The surface this binder covers is a stretch of beta sheet, with a short helical segment on one side and loops around the rim. Greasy and aromatic side chains line the strands, and charges of both signs ring them. It belongs to a DUF4258 domain-containing protein from a Candidatus Melainabacteria bacterium.

Target sequence: MDFSSIDFRLHAVQRMYERGITTVDVKEVMKNGKIIEQYLDDKPFPSYLISGFINEKSLHIVVAIDNKTKKAIIITVYEPDPKLWQAGFEKRR

We start from this 88-residue minibinder: GEEEEEEIKKEALKELKELARKALEIARKVVSDKEELKQKAQEIIFDLKNELRFSSRFDIDEVMFEEVYEEIKEFIKEEAIKLIEEMQ

Predicted complex (target, then binder):
Amino acid sequence: MDFSSIDFRLHAVQRMYERGITTVDVKEVMKNGKIIEQYLDDKPFPSYLISGFINEKSLHIVVAIDNKTKKAIIITVYEPDPKLWQAGFEKRR
Amino acid sequence: GEEEEEEIKKEALKELKELARKALEIARKVVSDKEELKQKAQEIIFDLKNELRFSSRFDIDEVMFEEVYEEIKEFIKEEAIKLIEEMQ
């Protein structure tokens, strides 16, 4: 993923507020997380599911990349449910 | 089974329609004109497509994904038209 700025959708901001997730946390996971699912042919922008950890808490980020402006658009953020995700939170159960 | 799949679809549609209504209501309050509202509606459609696609809350296959997506897309377009008519 190639991006130089991050924008947040309202739903993402609401989820972050409810969960005590900061923009610093999101930036850390965007930098050091792993793309675990992707749709490169999505219109208008390719989309990705990023998995990472903040203080041992697992975080998933749904992001789209506007390749023309190099803007990462954070669509939503959530803590993956261990009932639905395997240990490590990179594969569905 | 078929009843499990239909219940999953029904729950997904219920949740996505509620999210769409909230997002459109907020969009109406912040846009300056009907063209901006149309752009926000397209953004909402894209965002909810991604919510449905990546969310672990919905255990759906590709066929059900397309059915739910088409229904929510049409829902959002219809709601946006109503809001645009109210702006005139």

Every structure here is a prediction, and every verdict on binding is drawn from those predictions, with nothing measured.

The binder lays its second helix across the sheet. Its Phe46 and Phe54 rest on the target, while its Asp47, Lys49, Glu51 and Arg53 form salt bridges around the edge. This design is our first running best.

## Variant 1

With p.Asp47Asn + p.Phe54Trp, predicted binding is far weaker. Binder Asp47 had a salt bridge to target Arg9, which neutral asparagine cannot make. Binder Phe54 sat among target Glu37, Tyr39, Ser47, Tyr48, Leu49 and Val62, where tryptophan may be too bulky. The variant has no reliable placement on the target, so we cannot tell which substitution matters more.

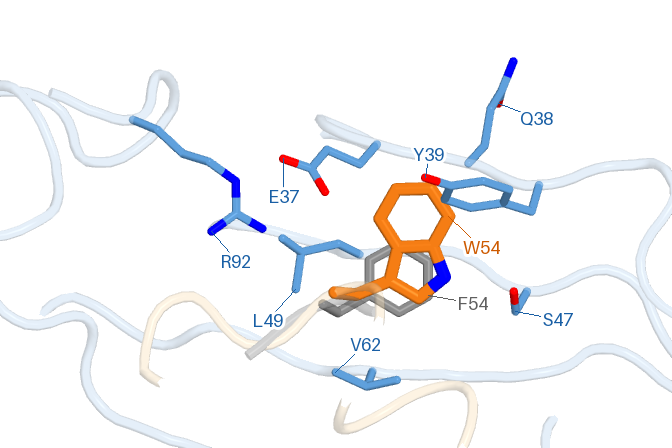
The p.Phe54Trp substitution, laid onto the earlier pose near target Tyr39, Leu49 and Val62, with the old side chain gray, the new one orange and target residues blue. In every panel, a dashed line is a polar contact in that particular model; the discussion ignores those that don't recur across predictions.

## Variant 2

The substitution p.Asp59Pro is predicted to improve binding. This loop position holds no steady target contact before or after. Nearby, binder Ser55 settles against target Tyr78, Ser56 eases off target Leu84, and Arg57 no longer sits close to the like charge of target Arg15. Proline restricts the backbone, so it may work by reshaping the loop. We carry it forward.

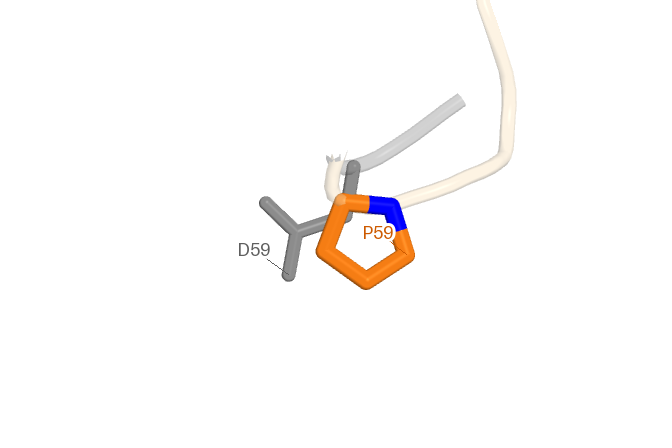
The p.Asp59Pro substitution, with no target residue near enough to draw.

## Variant 3

Next, p.Glu43Leu + p.Ser55Gly scores far below the running best. Binder Glu43, in the second helix, only grazed target Arg9, and Ser55, in the loop, leaned on target Tyr78. Leucine removes a negative charge near an arginine, and glycine removes a side chain altogether. Still, such modest contacts hardly explain why no dependable pose emerges.

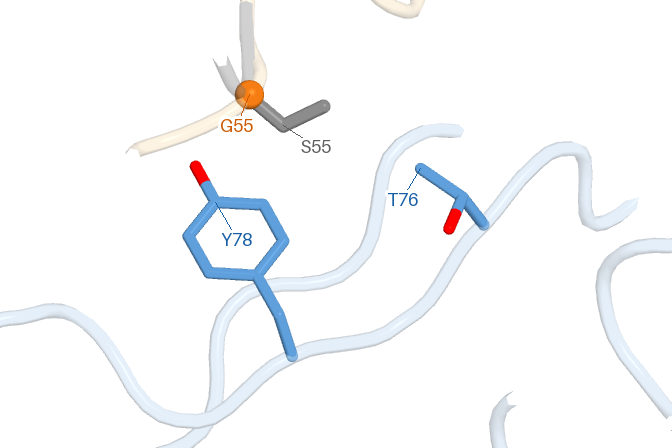
The p.Ser55Gly substitution beside target Thr76 and Tyr78.

## Variant 4

The combination p.Lys49Asn + p.Asn50Thr + p.Arg53Tyr is predicted to destabilize the complex severely. Binder Lys49 and Arg53 both paired with target Asp42, and Asn50 hydrogen-bonded to target Ser47. The complex can no longer be modelled with confidence. Losing both positive partners of Asp42 is a plausible cause, though threonine is also a poor helix former.

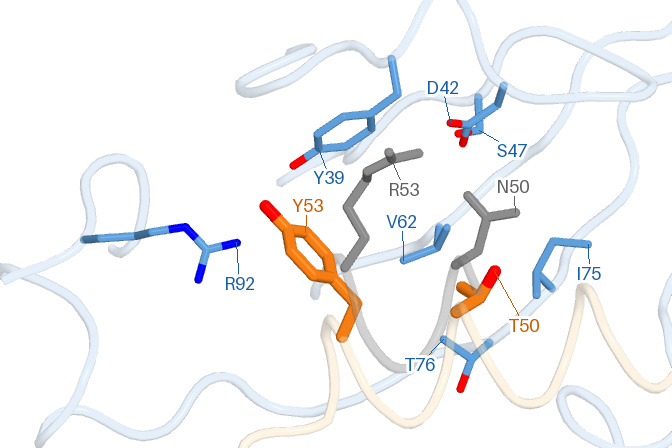
The p.Asn50Thr and p.Arg53Tyr substitutions, with target Tyr39, Asp42, Ser47 and Val62.

## Variant 5

For p.Glu43Gln + p.Glu51Arg + p.Ser56Asp, the modelled interaction gets much weaker. Binder Glu51 had a hydrogen bond to target His11 and a salt bridge to target Arg15, so arginine here could turn attraction into repulsion. The other two positions only brushed target Arg9 and Leu84. With the pose uncertain, the charge reversal remains just a suspect.

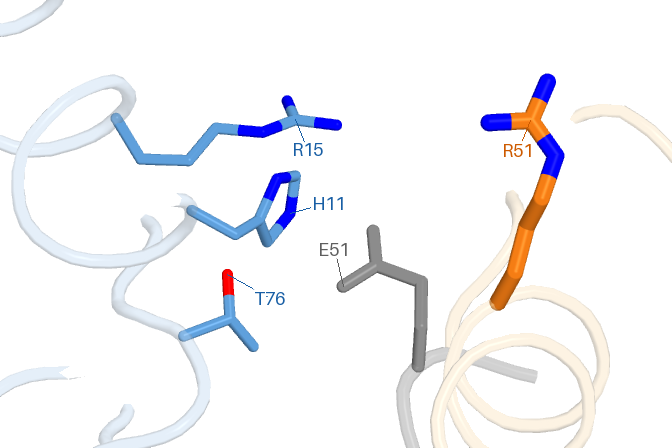
The p.Glu51Arg substitution near target His11, Arg15 and Thr76.

## Variant 6

On its own, p.Arg53Met is predicted to impair binding greatly. Binder Arg53 lay along target Tyr39 and made a salt bridge with target Asp42. Methionine offers a long, flexible chain without the charged tip, and no trustworthy pose survives. This suggests that the position needs arginine's polar end, even with binder Lys49 still available to Asp42.

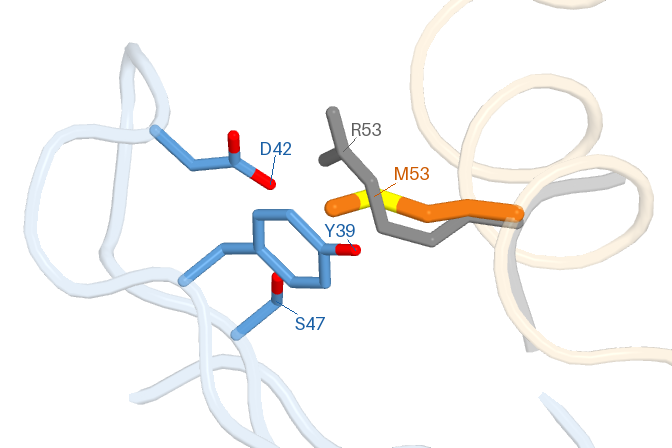
The p.Arg53Met substitution, overlaid on the earlier pose with target Tyr39, Asp42 and Ser47.

## Variant 7

The pair p.Glu51Lys + p.Arg57Pro scores well below the running best, a large drop. Binder Arg57 had only a glancing contact with target Leu84, whereas Glu51 engaged target His11 and Arg15. Again a positive residue at 51 coincides with an unresolved pose. That fits repulsion from Arg15, although neither variant tests the reversal alone.

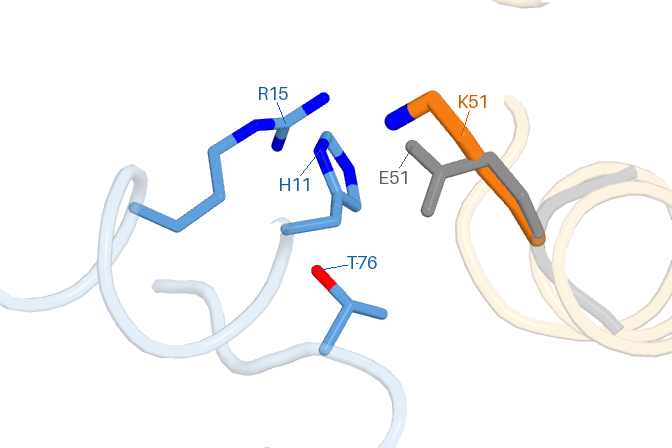
The p.Glu51Lys substitution, placed on the earlier pose by target His11, Arg15 and Thr76.

## Variant 8

Predicted binding is much weaker with p.Arg53Tyr + p.Phe54Ile + p.Ser56Pro. Binder position 53 again loses the charge that paired with target Asp42. Isoleucine swaps the broad ring on the target's sheet for a short branched chain, and proline constrains the loop near target Leu84. No firm pose results, and given variant 6, losing the arginine could be enough.

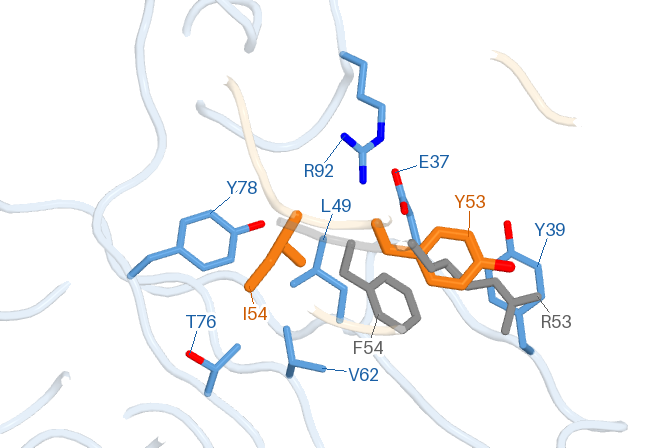
The p.Phe54Ile and p.Arg53Tyr substitutions, superimposed on the earlier pose with target Tyr39, Leu49, Val62 and Tyr78.

## Variant 9

With p.Phe46Trp + p.Lys49Arg + p.Phe54Val, the modelled interaction gets weaker. Binder Arg49 keeps the salt bridge to target Asp42. Trp46 holds target Pro44, Ala64 and Ile75 and reaches Ile73, but gives up Lys43 and Phe45. Val54 touches only target Val62 and Tyr78, leaving much of the phenylalanine's patch behind.

Binder Asn50 also loses its hydrogen bond to target Ser47. New salt bridges, from binder Glu43 to target Arg9 and binder Glu51 to target Arg19, apparently do not compensate. The running best stands.

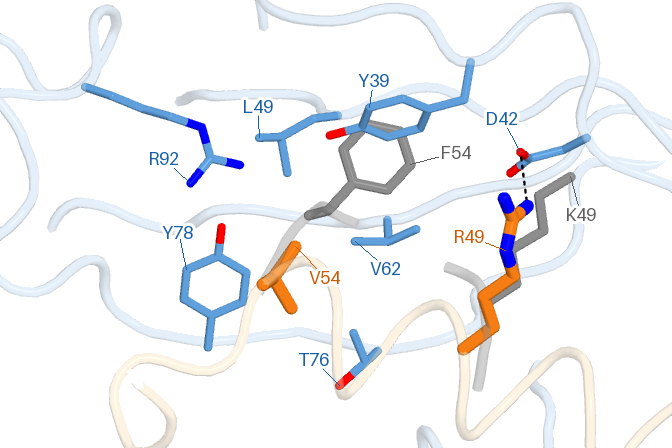
The p.Phe54Val and p.Lys49Arg substitutions, with target Tyr39, Asp42, Val62 and Tyr78.

## Variant 10

The set p.Asn50Leu + p.Ser55Gly + p.Arg57Pro is predicted to stabilize the complex. Binder Leu50 gives up the hydrogen bond to target Ser47 but nestles against that residue, Val62 and Ile75. These mostly nonpolar neighbours plausibly suit leucine better than an amide. In the loop, Gly55 and Pro57 only skim target Tyr78 and Leu84. Binder Glu51 gains contact with target Thr76, while Phe46 lets go of target Ile75.

All three substitutions go forward, with the credit shared. Both loop changes appeared in earlier variants with far weaker predicted binding, so a poor combination need not condemn each member.

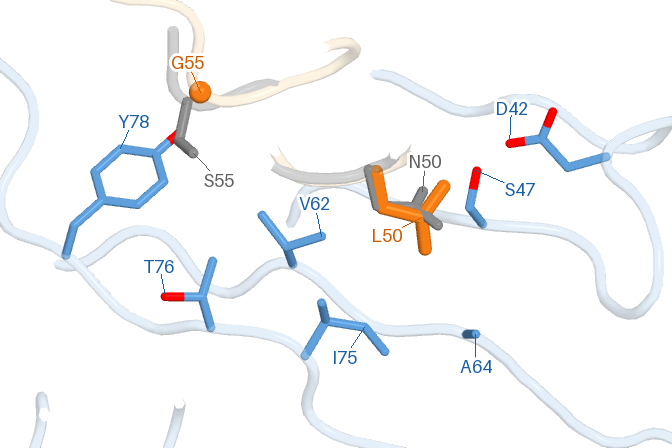
The p.Asn50Leu and p.Ser55Gly substitutions, with target Ser47, Val62, Ile75 and Tyr78.

## Variant 11

Now p.Leu19Met + p.Glu43Leu + p.Asp47Phe scores far below the running best. Each new side chain finds a partner on the target: Met19, in the first helix, meets His11, Leu43 moves from Arg9 to Phe45, and Phe47 lies against Arg9, Ile73 and Ile75. But the salt bridge to Arg9 is gone. Binder Leu50 also loses target Val62, and Phe54 loses target Tyr48 and a backbone hydrogen bond to Arg92. The added grease seems a poor trade.

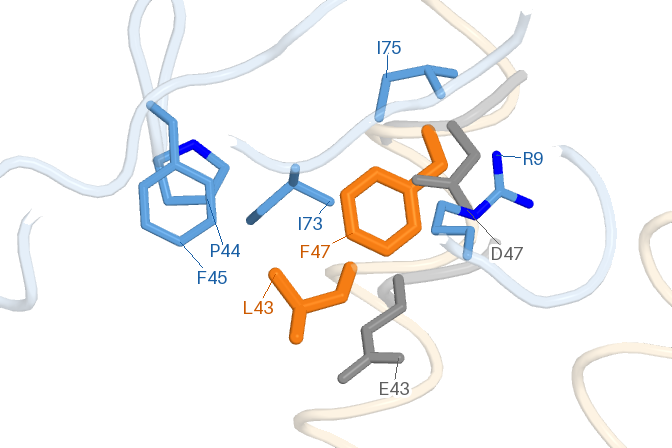
The p.Asp47Phe and p.Glu43Leu substitutions, with target Arg9, Phe45, Ile73 and Ile75.

## Variant 12

Together, p.Glu43Lys + p.Leu50Ile are predicted to impair binding heavily. Lysine puts a positive charge where binder Glu43 touched target Arg9. Isoleucine branches closer to the backbone than leucine and may fit less well over target Ser47, Val62 and Ile75. Either could be responsible, and there is no credible pose to inspect.

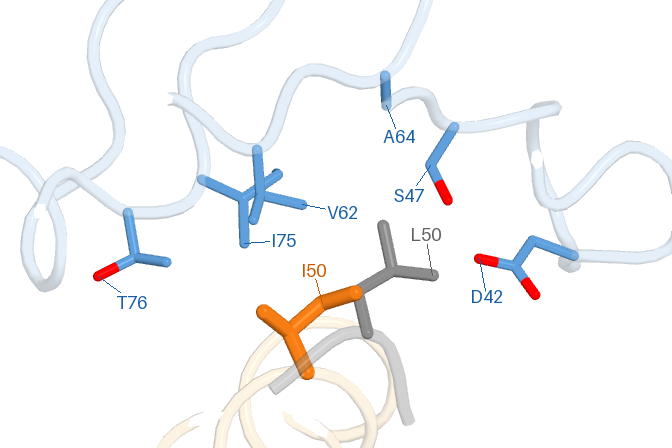
The p.Leu50Ile substitution among target Ser47, Val62, Ala64 and Ile75.

## Variant 13

The lone substitution p.Phe46Val makes predicted binding far weaker. The binder's ring rested on the target loop of Lys43, Pro44 and Phe45, and on Ala64 in the sheet. Valine is probably too short to span them, and the binder no longer docks convincingly. Being hydrophobic does not appear to be enough here.

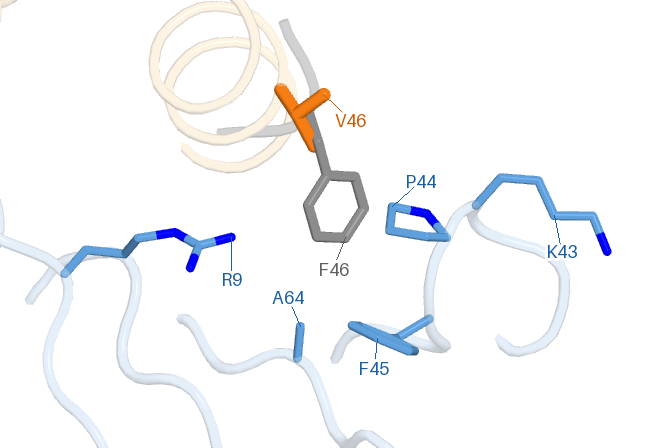
The p.Phe46Val substitution beside target Lys43, Pro44, Phe45 and Ala64.

## Variant 14

With p.Lys10Arg + p.Lys22Glu, the modelled interaction gets stronger. Both positions are in the binder's first helix, and neither steadily touches the target before or after. Elsewhere, binder Ile26 meets target His11, Val30 meets target Leu10, and Glu43 forms a salt bridge with target Arg9, while Glu51 loses its hydrogen bond to His11. The effect looks indirect, and the contacts do not reveal its cause. Both substitutions join the running best.

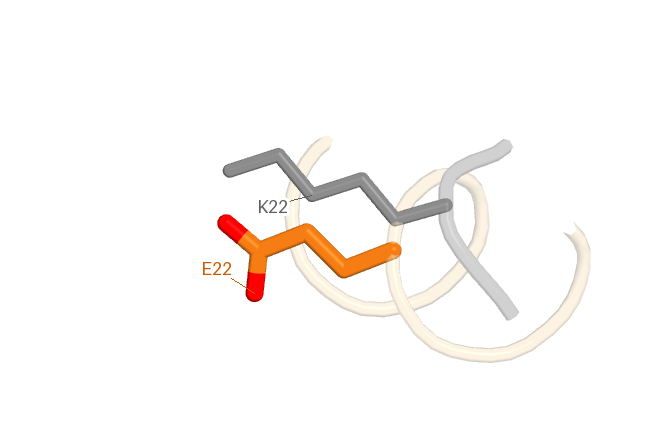
The p.Lys22Glu substitution, with no target residue within drawing range.

## Variant 15

The trio p.Leu19Met + p.Arg21Lys + p.Phe54Met scores above the running best. Binder position 19 shifts from target Arg15 to His11, and position 21 stays clear of the target. Met54 keeps target Tyr39, Tyr48, Leu49 and Val62, drops Glu37 and Ser47, and its backbone now hydrogen-bonds to Tyr78 in place of Arg92. A long, unbranched chain may mould itself to this patch.

Binder Arg53 picks up a backbone hydrogen bond to target Arg92, and Pro59 reaches target Leu84, while Ile26 and Val30 lose their target contacts. We keep all three substitutions, unable to credit any one.

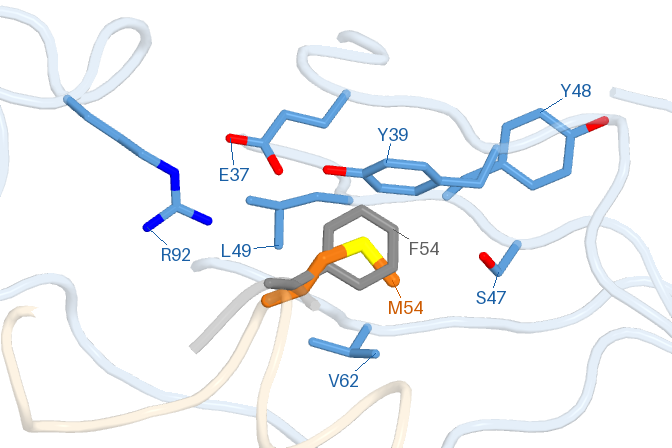
The p.Phe54Met substitution, with target Tyr39, Tyr48, Leu49 and Val62.

## Variant 16

Taken alone, p.Asp47Phe is predicted to destabilize the complex. The binder's phenylalanine touches target Arg9 and Ile75, just as the aspartate did, but it cannot make the salt bridge to Arg9. Since the neighbours are the same, the lost charge pair is the likely reason. Asp47 stays.

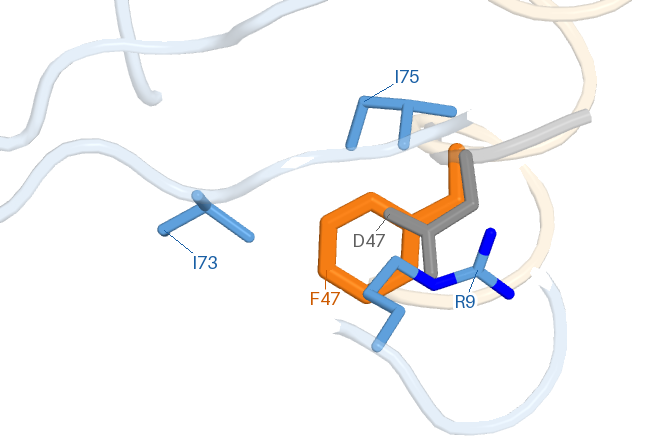
The p.Asp47Phe substitution near target Arg9, Ile73 and Ile75.

## What the target asks for

The best design overall is variant 15, which carries the substitutions of variants 2, 10, 14 and 15. Its predicted binding is far stronger than that of the start, and its interface is modelled with confidence.

Final sequence: GEEEEEEIKREALKELKEMAKEALEIARKVVSDKEELKQKAQEIIFDLKLELRMGSPFPIDEVMFEEVYEEIKEFIKEEAIKLIEEMQ

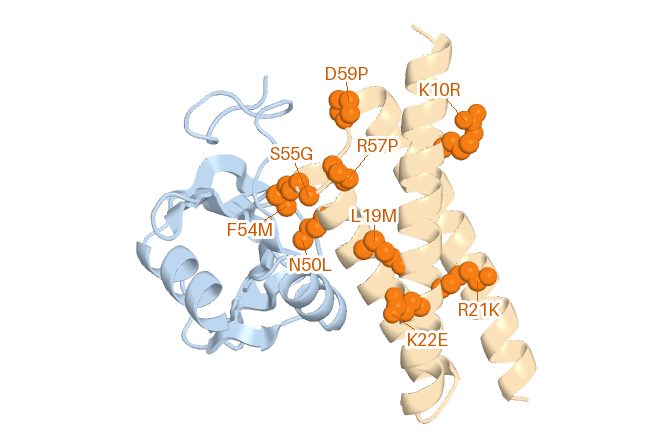
The whole final complex, with the target pale blue, the binder pale orange and side chains that differ from the start as orange spheres.

The predictions favor a hydrophobic stripe along the binder's second helix: phenylalanine at 46 against the target's Pro44 loop, leucine at 50 over target Val62 and Ile75, and methionine or phenylalanine at 54 by target Tyr39 and Leu49. Around it they favor complementary charges, with binder Asp47 facing target Arg9, and binder Lys49 and Arg53 facing target Asp42. Proline at binder position 59 helps, perhaps by shaping the loop.

The clearest things to avoid are shrinking binder Phe46 to valine and replacing the charge at 47 or 53 with a nonpolar side chain. On softer evidence, from combined substitutions only, the predictions also disfavor beta-branched residues at 50 and 54, tryptophan at 46 and 54, and positive charges at 43 and 51, near the target's arginines.